A tyrosine lies among the leucines, valines and phenylalanines on one face of a PKD domain-containing protein from Kribbella. That protein is our target, and the binder is a nanobody. Every structure and binding effect described here is computed, and none has been measured.

Target sequence: MLAETKSVVFPGLTVKVQPKDRTLVNFENNVYTDDSKVSSTTVTLLGFPVEVQATPISYTWRFGDGTPALTTSTPGKASPGKEIIHKYLKRGNVRLTVTTNYAARYNVAGTGWQYVPGTVPITGPATPLAIHEAIPVLVDPER

Starting nanobody: QVQLQESGGGLVQPGGSLRLSCAASGTNFFIVIMGWYRQAPGKERELVASITSNGFTTYAESVEGRFTISRDNVKNTLYLQMNSLKPEDTAMYYCRDILGGSWGQGTQVTVSS

Predicted complex (target, then binder):
């Protein structure tokens, strides 16, 4: 009785950044993820259905510029709800990630939920961001 | 990421016993569901036994009553006690983190007179 067993993966979430794709040195950038949700899947193991549920409980943001990671209890919000703001102090290219920390529980054949001790950290794909310097433009000959 | 390393395979006569071990290492010690799979030559890899973090076990019908899966959460080690071995148990045995998808390298079990 062999069936191919699907692996179940806790979702890796993608950082969304505003403004998208590029920003300026010293500009306030809003970061968030809009995919955060309780995820549930069922695997069948040798005739036993096992429901697995993953609940996001915190988020660790890495901004790709050498600054310390920031951990929040919120996934952030798109503008105008801006909750998580980061400034870059140096031109260049960075890759942002968020690690979603999941609480996990499972239920074997409907017999009751069992909690996995600790959390399951899952890092999502990186989001590239280009940081440019503003170059002053002379608009007045007296200057 | 979880890294898995099996050991304990070998050559044994029919009716004999072996105990396989799988050492888990890496950044995740809370593996929800672990399993032993086997692959005989020319066949697909099949699930033989599974165990949850709280010790709930499942077994393929072909090994029920002969094999016992267990785990030691302190040592981060998964075991398969194989008793009353038969020639049809001959296979490469693999440890797997079922939800995470990671596989070990495998350990060969050969049951032959």
């Amino acid at each position: 009785m062999l069936a191919e067993t699907k692996s179940v993966v806790f979702p890796g979430l993608t950082v969304k950044v505003q403004p998208k794709d590029r920003t300026l040195v010293n500009f306030e950038n809003n970061v968030y993820t809009d995919d955060s949700k309780v995820s549930s899947t069922t695997v069948t193991l040798l005739g036993f259905p096992v429901e697995v549920q993953a609940t996001p409980i915190s988020y660790t943001w890495r901004f790709g510029d050498g600054t310390p990671a920031l951990t929040t209890s919120t996934p952030g919000k798109a503008s105008p709800g801006k909750e998580i703001i980061h400034k870059y102090l140096k031109r260049g290219n960075v890759r942002l990630t968020v690690t979603t920390n999941y609480a996990a529980r499972y239920n074997v054949a409907g017999t009751g939920w069992q909690y996995v001790p600790g959390t399951v950290p899952i890092t999502g794909p990186a989001t590239p961001l280009a940081i440019h310097e503003a170059i002053p433009v002379l608009v007045d000959p007296e200057r | 990421q979880v890294q898995l390393q099996e050991s304990g395979g070998g050559l044994v006569q029919p009716g004999g016993s072996l105990r396989l071990s799988c050492a888990a290492s890496g950044t995740n010690f809370f593996i929800v569901i672990m399993g032993w799979y086997r692959q005989a030559p020319g066949k697909e890899r099949e699930l033989v036994a599974s165990i949850t973090s709280n010790g709930f076990t499942t077994y393929a019908e072909s090994v029920e009553g002969r094999f016992t899966i267990s785990r030691d959460n302190v040592k981060n080690t998964l075991y398969l006690q194989m008793n009353s071995l038969k020639p049809e148990d001959t296979a490469m045995y693999y440890c797997r983190d079922i939800l995470g998808g990671s596989w070990g390298q495998g350990t060969q079990v050969t049951v032959s007179s």

Residues are numbered sequentially along each chain, without antibody conventions. Each design mutates the current lead, initially the starting nanobody, and is compared with it.

## Design 1: Ser50Arg

Ser50, in the nanobody's CDR2 loop, only grazes target Leu45. What does Ser50Arg do?

Prediction: Binding is reduced, and no reliable pose emerges. A long, charged side chain probably fits poorly beside this leucine.

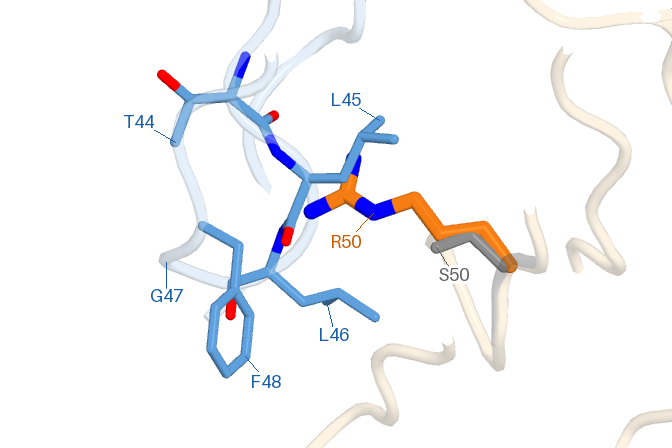
Ser50Arg overlaid on the earlier pose near target Leu45, Leu46 and Phe48, with the old side chain gray, the new one orange and target residues blue. Each close-up shows one of several predicted models, with close polar atoms joined by dashes; the text follows the consensus of the predictions, so the two can differ.

## Design 2: Arg96Tyr

Arg96, in CDR3, makes no lasting contact with the target. How does Arg96Tyr fare?

Prediction: Binding is essentially unchanged. The tyrosine meets target Leu2 and the pose shifts, without a net gain. The current lead stays.

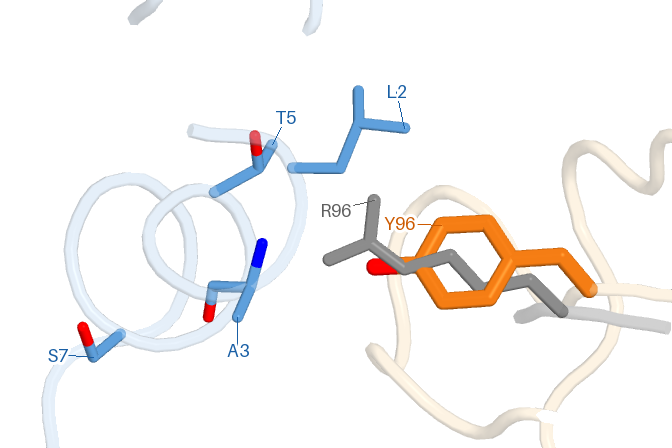
Arg96Tyr near target Leu2, Thr5 and Ser7.

## Design 3: Thr58Tyr

Thr58, in CDR2, rests against target Leu46 and Phe48. What happens with Thr58Tyr?

Prediction: Affinity decreases, leaving the pose uncertain. The ring may need more room than this spot offers.

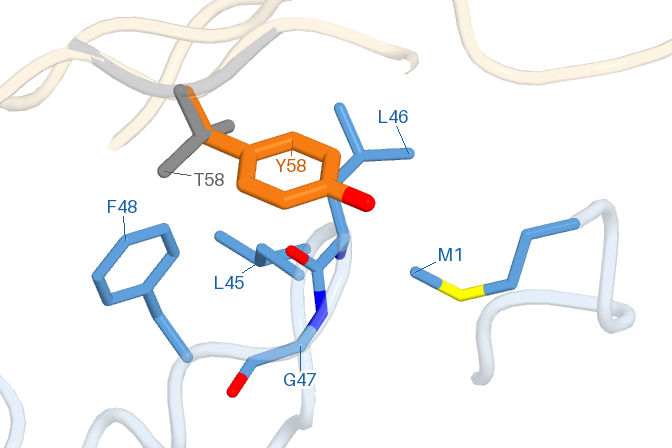
Thr58Tyr overlaid on the earlier pose near target Leu46 and Phe48.

## Design 4: Ile98Val

Ile98, in CDR3, leans on target Leu45. Does Ile98Val make a difference?

Prediction: Affinity stays about level, so the mutation is left behind. Valine hardly reaches Leu45, and binder Thr52 loses its hydrogen bond to target Tyr106, suggesting that neither contact is decisive.

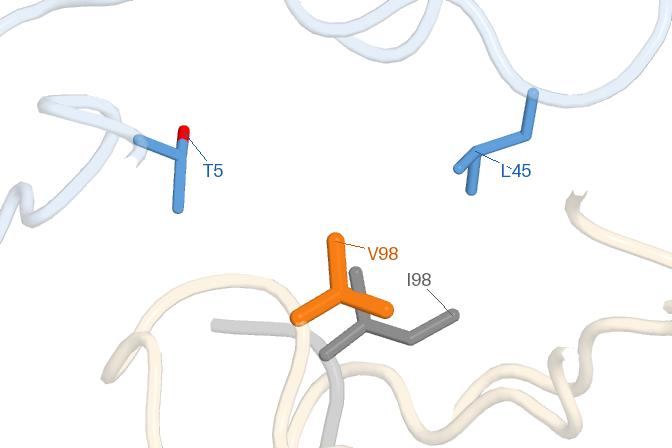
Ile98Val near target Thr5 and Leu45.

## Design 5: Gly100Met

Gly100, also in CDR3, has no consistent target partner. What comes of Gly100Met?

Prediction: Binding is improved, making this the current lead. Methionine reaches target Phe10 and Val120, and covering these oily groups likely explains the gain. The hydrogen bond from binder Thr52 to target Tyr106 disappears here too.

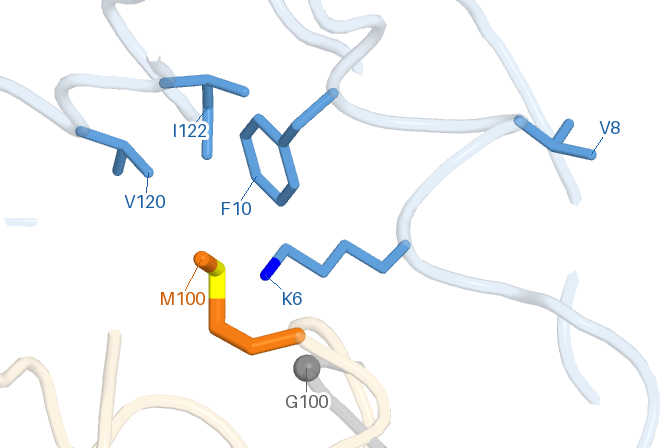
Gly100Met near target Phe10, Val120 and Ile122.

## Design 6: Thr52Val

In CDR2, Thr52 now simply lies against target Tyr106. How does Thr52Val compare?

Prediction: Affinity increases, and the mutation is kept. Valine touches both Tyr106 and Val108 of the target. It swaps threonine's hydroxyl for a methyl, plausibly a better match for nonpolar neighbors once the hydrogen bond is gone.

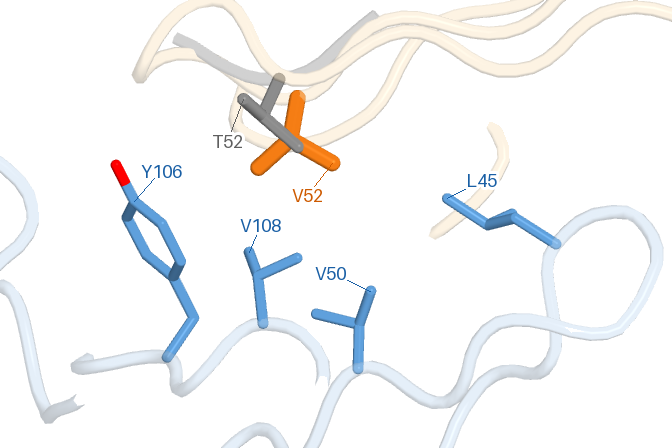
Thr52Val near target Tyr106 and Val108.

## Design 7: Ser50Asn

In the current lead, binder Ser50 sits against target Leu45. What follows from Ser50Asn?

Prediction: Binding is reduced, although asparagine still touches Leu45. Together with the arginine result, this suggests that larger polar groups are unwelcome here.

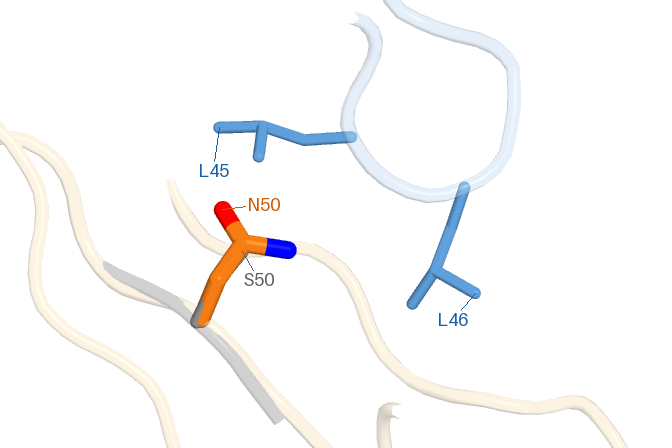
Ser50Asn beside target Leu45 and Leu46.

## Design 8: Phe30Glu and Phe56Ile

Phe30, in CDR1, contacts target Val116 and Pro117, while Phe56, in CDR2, contacts target Phe48 and Val108. What do Phe30Glu and Phe56Ile do together?

Prediction: Affinity decreases sharply, with no dependable pose. Either the new charge or the loss of aromatic packing could be responsible; this pair cannot separate them.

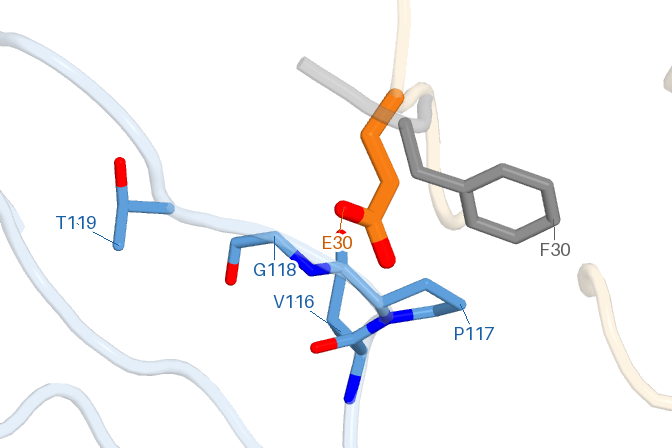
Phe30Glu overlaid on the earlier pose near target Val116 and Pro117.

## Design 9: Ile33Arg

Ile33, in CDR1, nestles among target Val43, Leu45 and Val50. What is the effect of Ile33Arg?

Prediction: Binding is greatly reduced, and the nanobody cannot be placed with confidence. These hydrocarbon side chains offer a charge no partner, so burying arginine is probably costly.

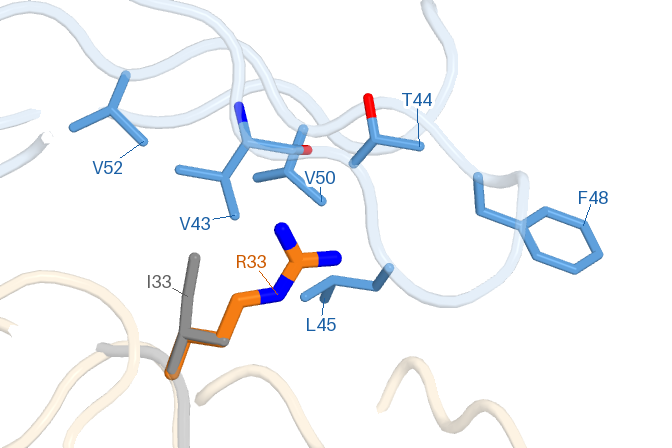
Ile33Arg overlaid on the earlier pose near target Val43, Leu45 and Val50.

## Design 10: Phe56Leu

Binder Phe56 spans target Phe48 and Val108. How does Phe56Leu perform?

Prediction: A large decrease in affinity comes with an unresolved pose. Leucine is hydrophobic too, so the ring's size and flat shape seem to matter. Losing that ring may also have hurt design 8.

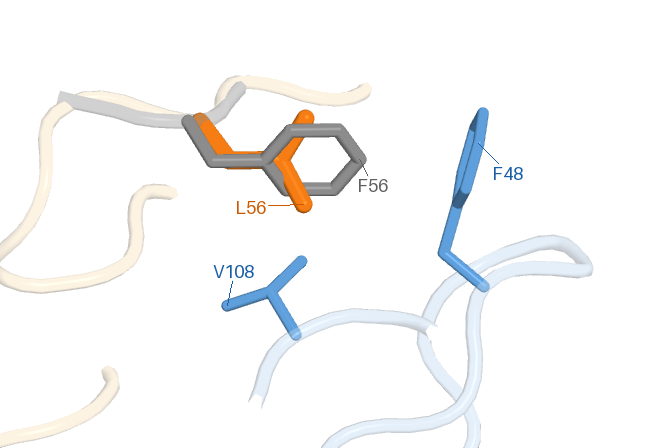
Phe56Leu near target Phe48 and Val108.

## Design 11: Thr58Tyr

Binder Thr58 now touches target Leu45 as well as Leu46 and Phe48. What does Thr58Tyr do in this setting?

Prediction: Binding is strongly reduced, again without a trustworthy pose. Crowding remains the likely cause.

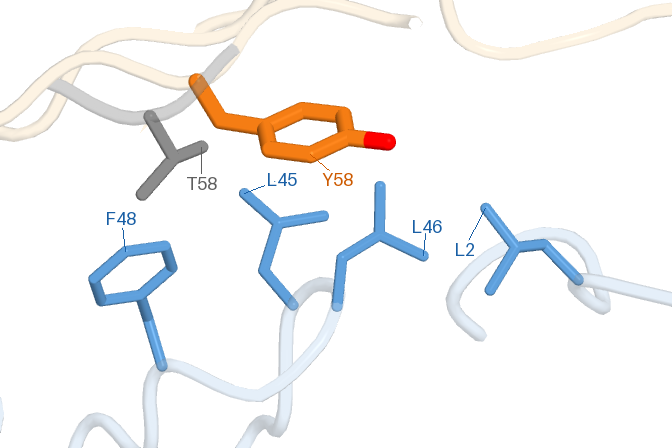
Thr58Tyr near target Leu45, Leu46 and Phe48.

## Design 12: Asn54Ile

Asn54, in CDR2, touches target Tyr106 and Gln114, making a backbone hydrogen bond with the first and another hydrogen bond with the second. What about Asn54Ile?

Prediction: Affinity decreases steeply, and no convincing pose is found. Isoleucine's side chain cannot hydrogen-bond, and its branching may also strain the loop's turn.

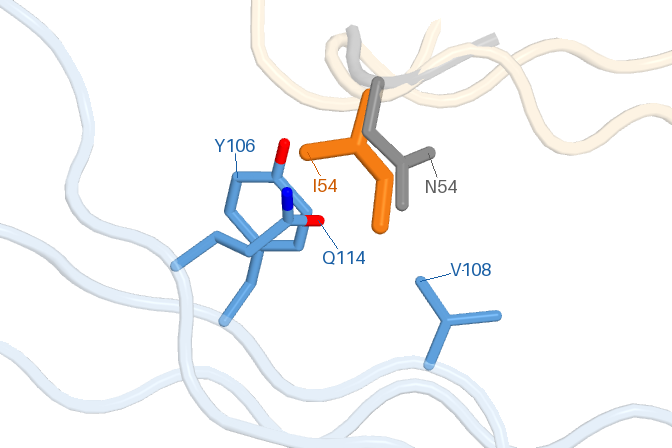
Asn54Ile overlaid on the earlier pose near target Tyr106 and Gln114.

## Design 13: Val32Ile and Ser53Tyr

Val32, in CDR1, meets target Tyr106 and Val116, and Ser53, in CDR2, hydrogen-bonds to Tyr106. How do Val32Ile and Ser53Tyr fare as a pair?

Prediction: Binding is improved, and both enter the current lead. Ile32 adds target Phe10 to its contacts, while Tyr53 trades the hydrogen bond for packing against target Tyr106 and Pro117. Elsewhere, binder Tyr37 gains target Leu2 and binder Leu99 loses Phe10. Broader nonpolar contact may explain the gain, but neither mutation can be credited alone.

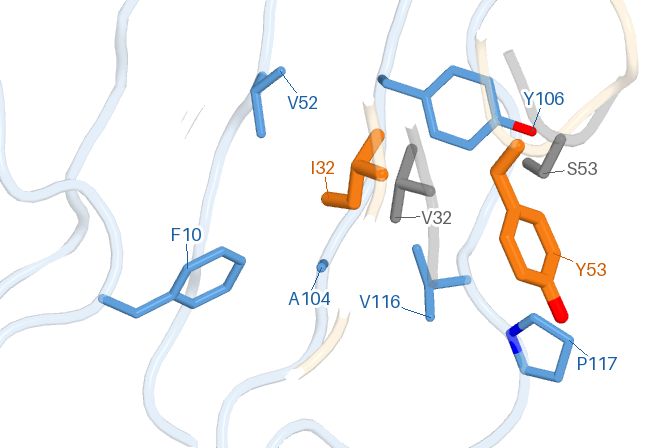
Val32Ile and Ser53Tyr near target Phe10, Tyr106, Val116 and Pro117.

## Design 14: Phe30Thr

Binder Phe30 now lies on target Val116 and Val120. Where does Phe30Thr take the design?

Prediction: Affinity increases, giving a new current lead. Thr30 touches target Phe10 and Val120. Binder Tyr53 picks up target Val116 and binder Met100 gains target Ser7, while binder Tyr37 and Ile98 lose target Leu2 and Leu45, respectively. The smaller side chain perhaps lets its neighbors settle more closely.

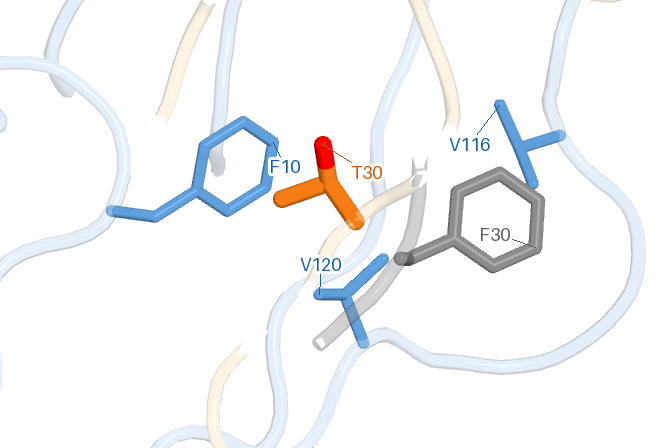
Phe30Thr near target Phe10, Val116 and Val120.

## Design 15: Thr58Ile

Binder Thr58 still contacts target Leu45, Leu46 and Phe48. What does Thr58Ile bring?

Prediction: Binding is reduced. Isoleucine keeps all three partners and binder Ile98 regains Leu45, but binder Ser50, Met100 and Trp103 lose target Leu45, Ser7 and Leu2, respectively. As with tyrosine, extra bulk may disturb the fit.

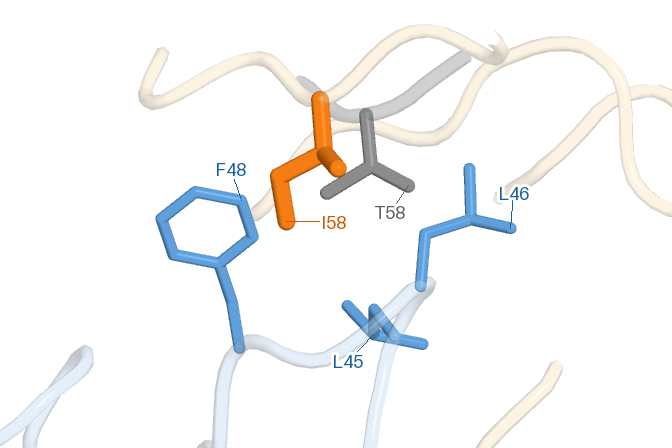
Thr58Ile beside target Leu45, Leu46 and Phe48.

## Design 16: Met34Leu

Met34, in CDR1, has no persistent target contact. Does Met34Leu matter?

Prediction: Affinity decreases, though leucine makes no steady contact either. Binder Asn28 loses target Ile122 and its hydrogen bond to the backbone of target Thr123, and binder Thr30 loses target Phe10 but gains Val116. Binder Phe29 and Ile98 gain target Val120 and Leu45, respectively. The effect looks indirect, perhaps through a reshaped CDR1.

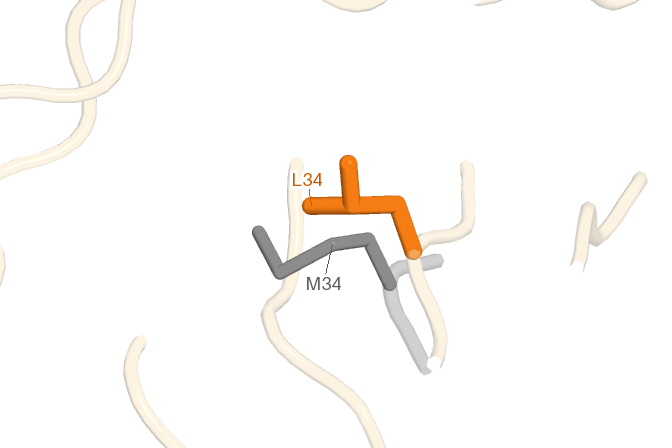
Met34Leu, with no target residue close enough to draw.

## What this target wants

The best design overall is design 14, carrying Phe30Thr, Val32Ile, Thr52Val, Ser53Tyr and Gly100Met. Its modelled interface is confident, and its predicted binding is greatly improved over the start.

Final nanobody: QVQLQESGGGLVQPGGSLRLSCAASGTNFTIIIMGWYRQAPGKERELVASIVYNGFTTYAESVEGRFTISRDNVKNTLYLQMNSLKPEDTAMYYCRDILMGSWGQGTQVTVSS

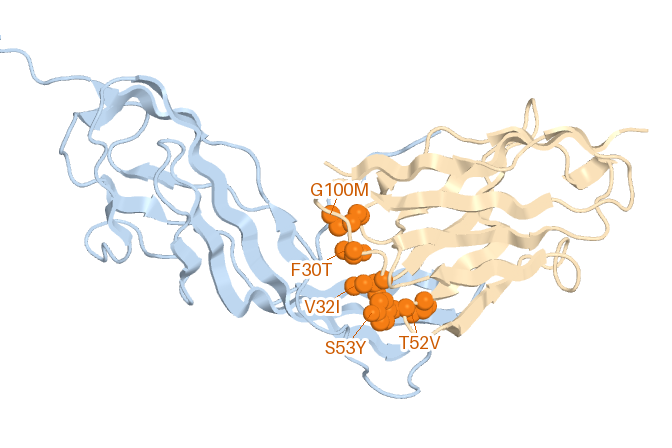
The final complex, with the target pale blue, the nanobody pale orange and mutated side chains as orange spheres.

The predictions favor closely fitted, mostly nonpolar coverage. Around target Tyr106, that means valine at binder position 52 and the pairing of Ile32 with Tyr53. Near target Phe10, they favor a long hydrophobic side chain at 100 and a compact threonine at 30. The stretch from target Leu45 to Val50 suits an aliphatic residue at binder position 33, an aromatic ring at 56, and small side chains at 50 and 58.

They also favor keeping binder Asn54 hydrogen-bonded to target Tyr106 and Gln114, and retaining Met34, which may help Asn28 reach the target backbone. The changes to avoid are arginine at binder position 33, larger polar groups at 50, a hydrophobic replacement at 54, loss of the ring at 56 and added bulk at 58.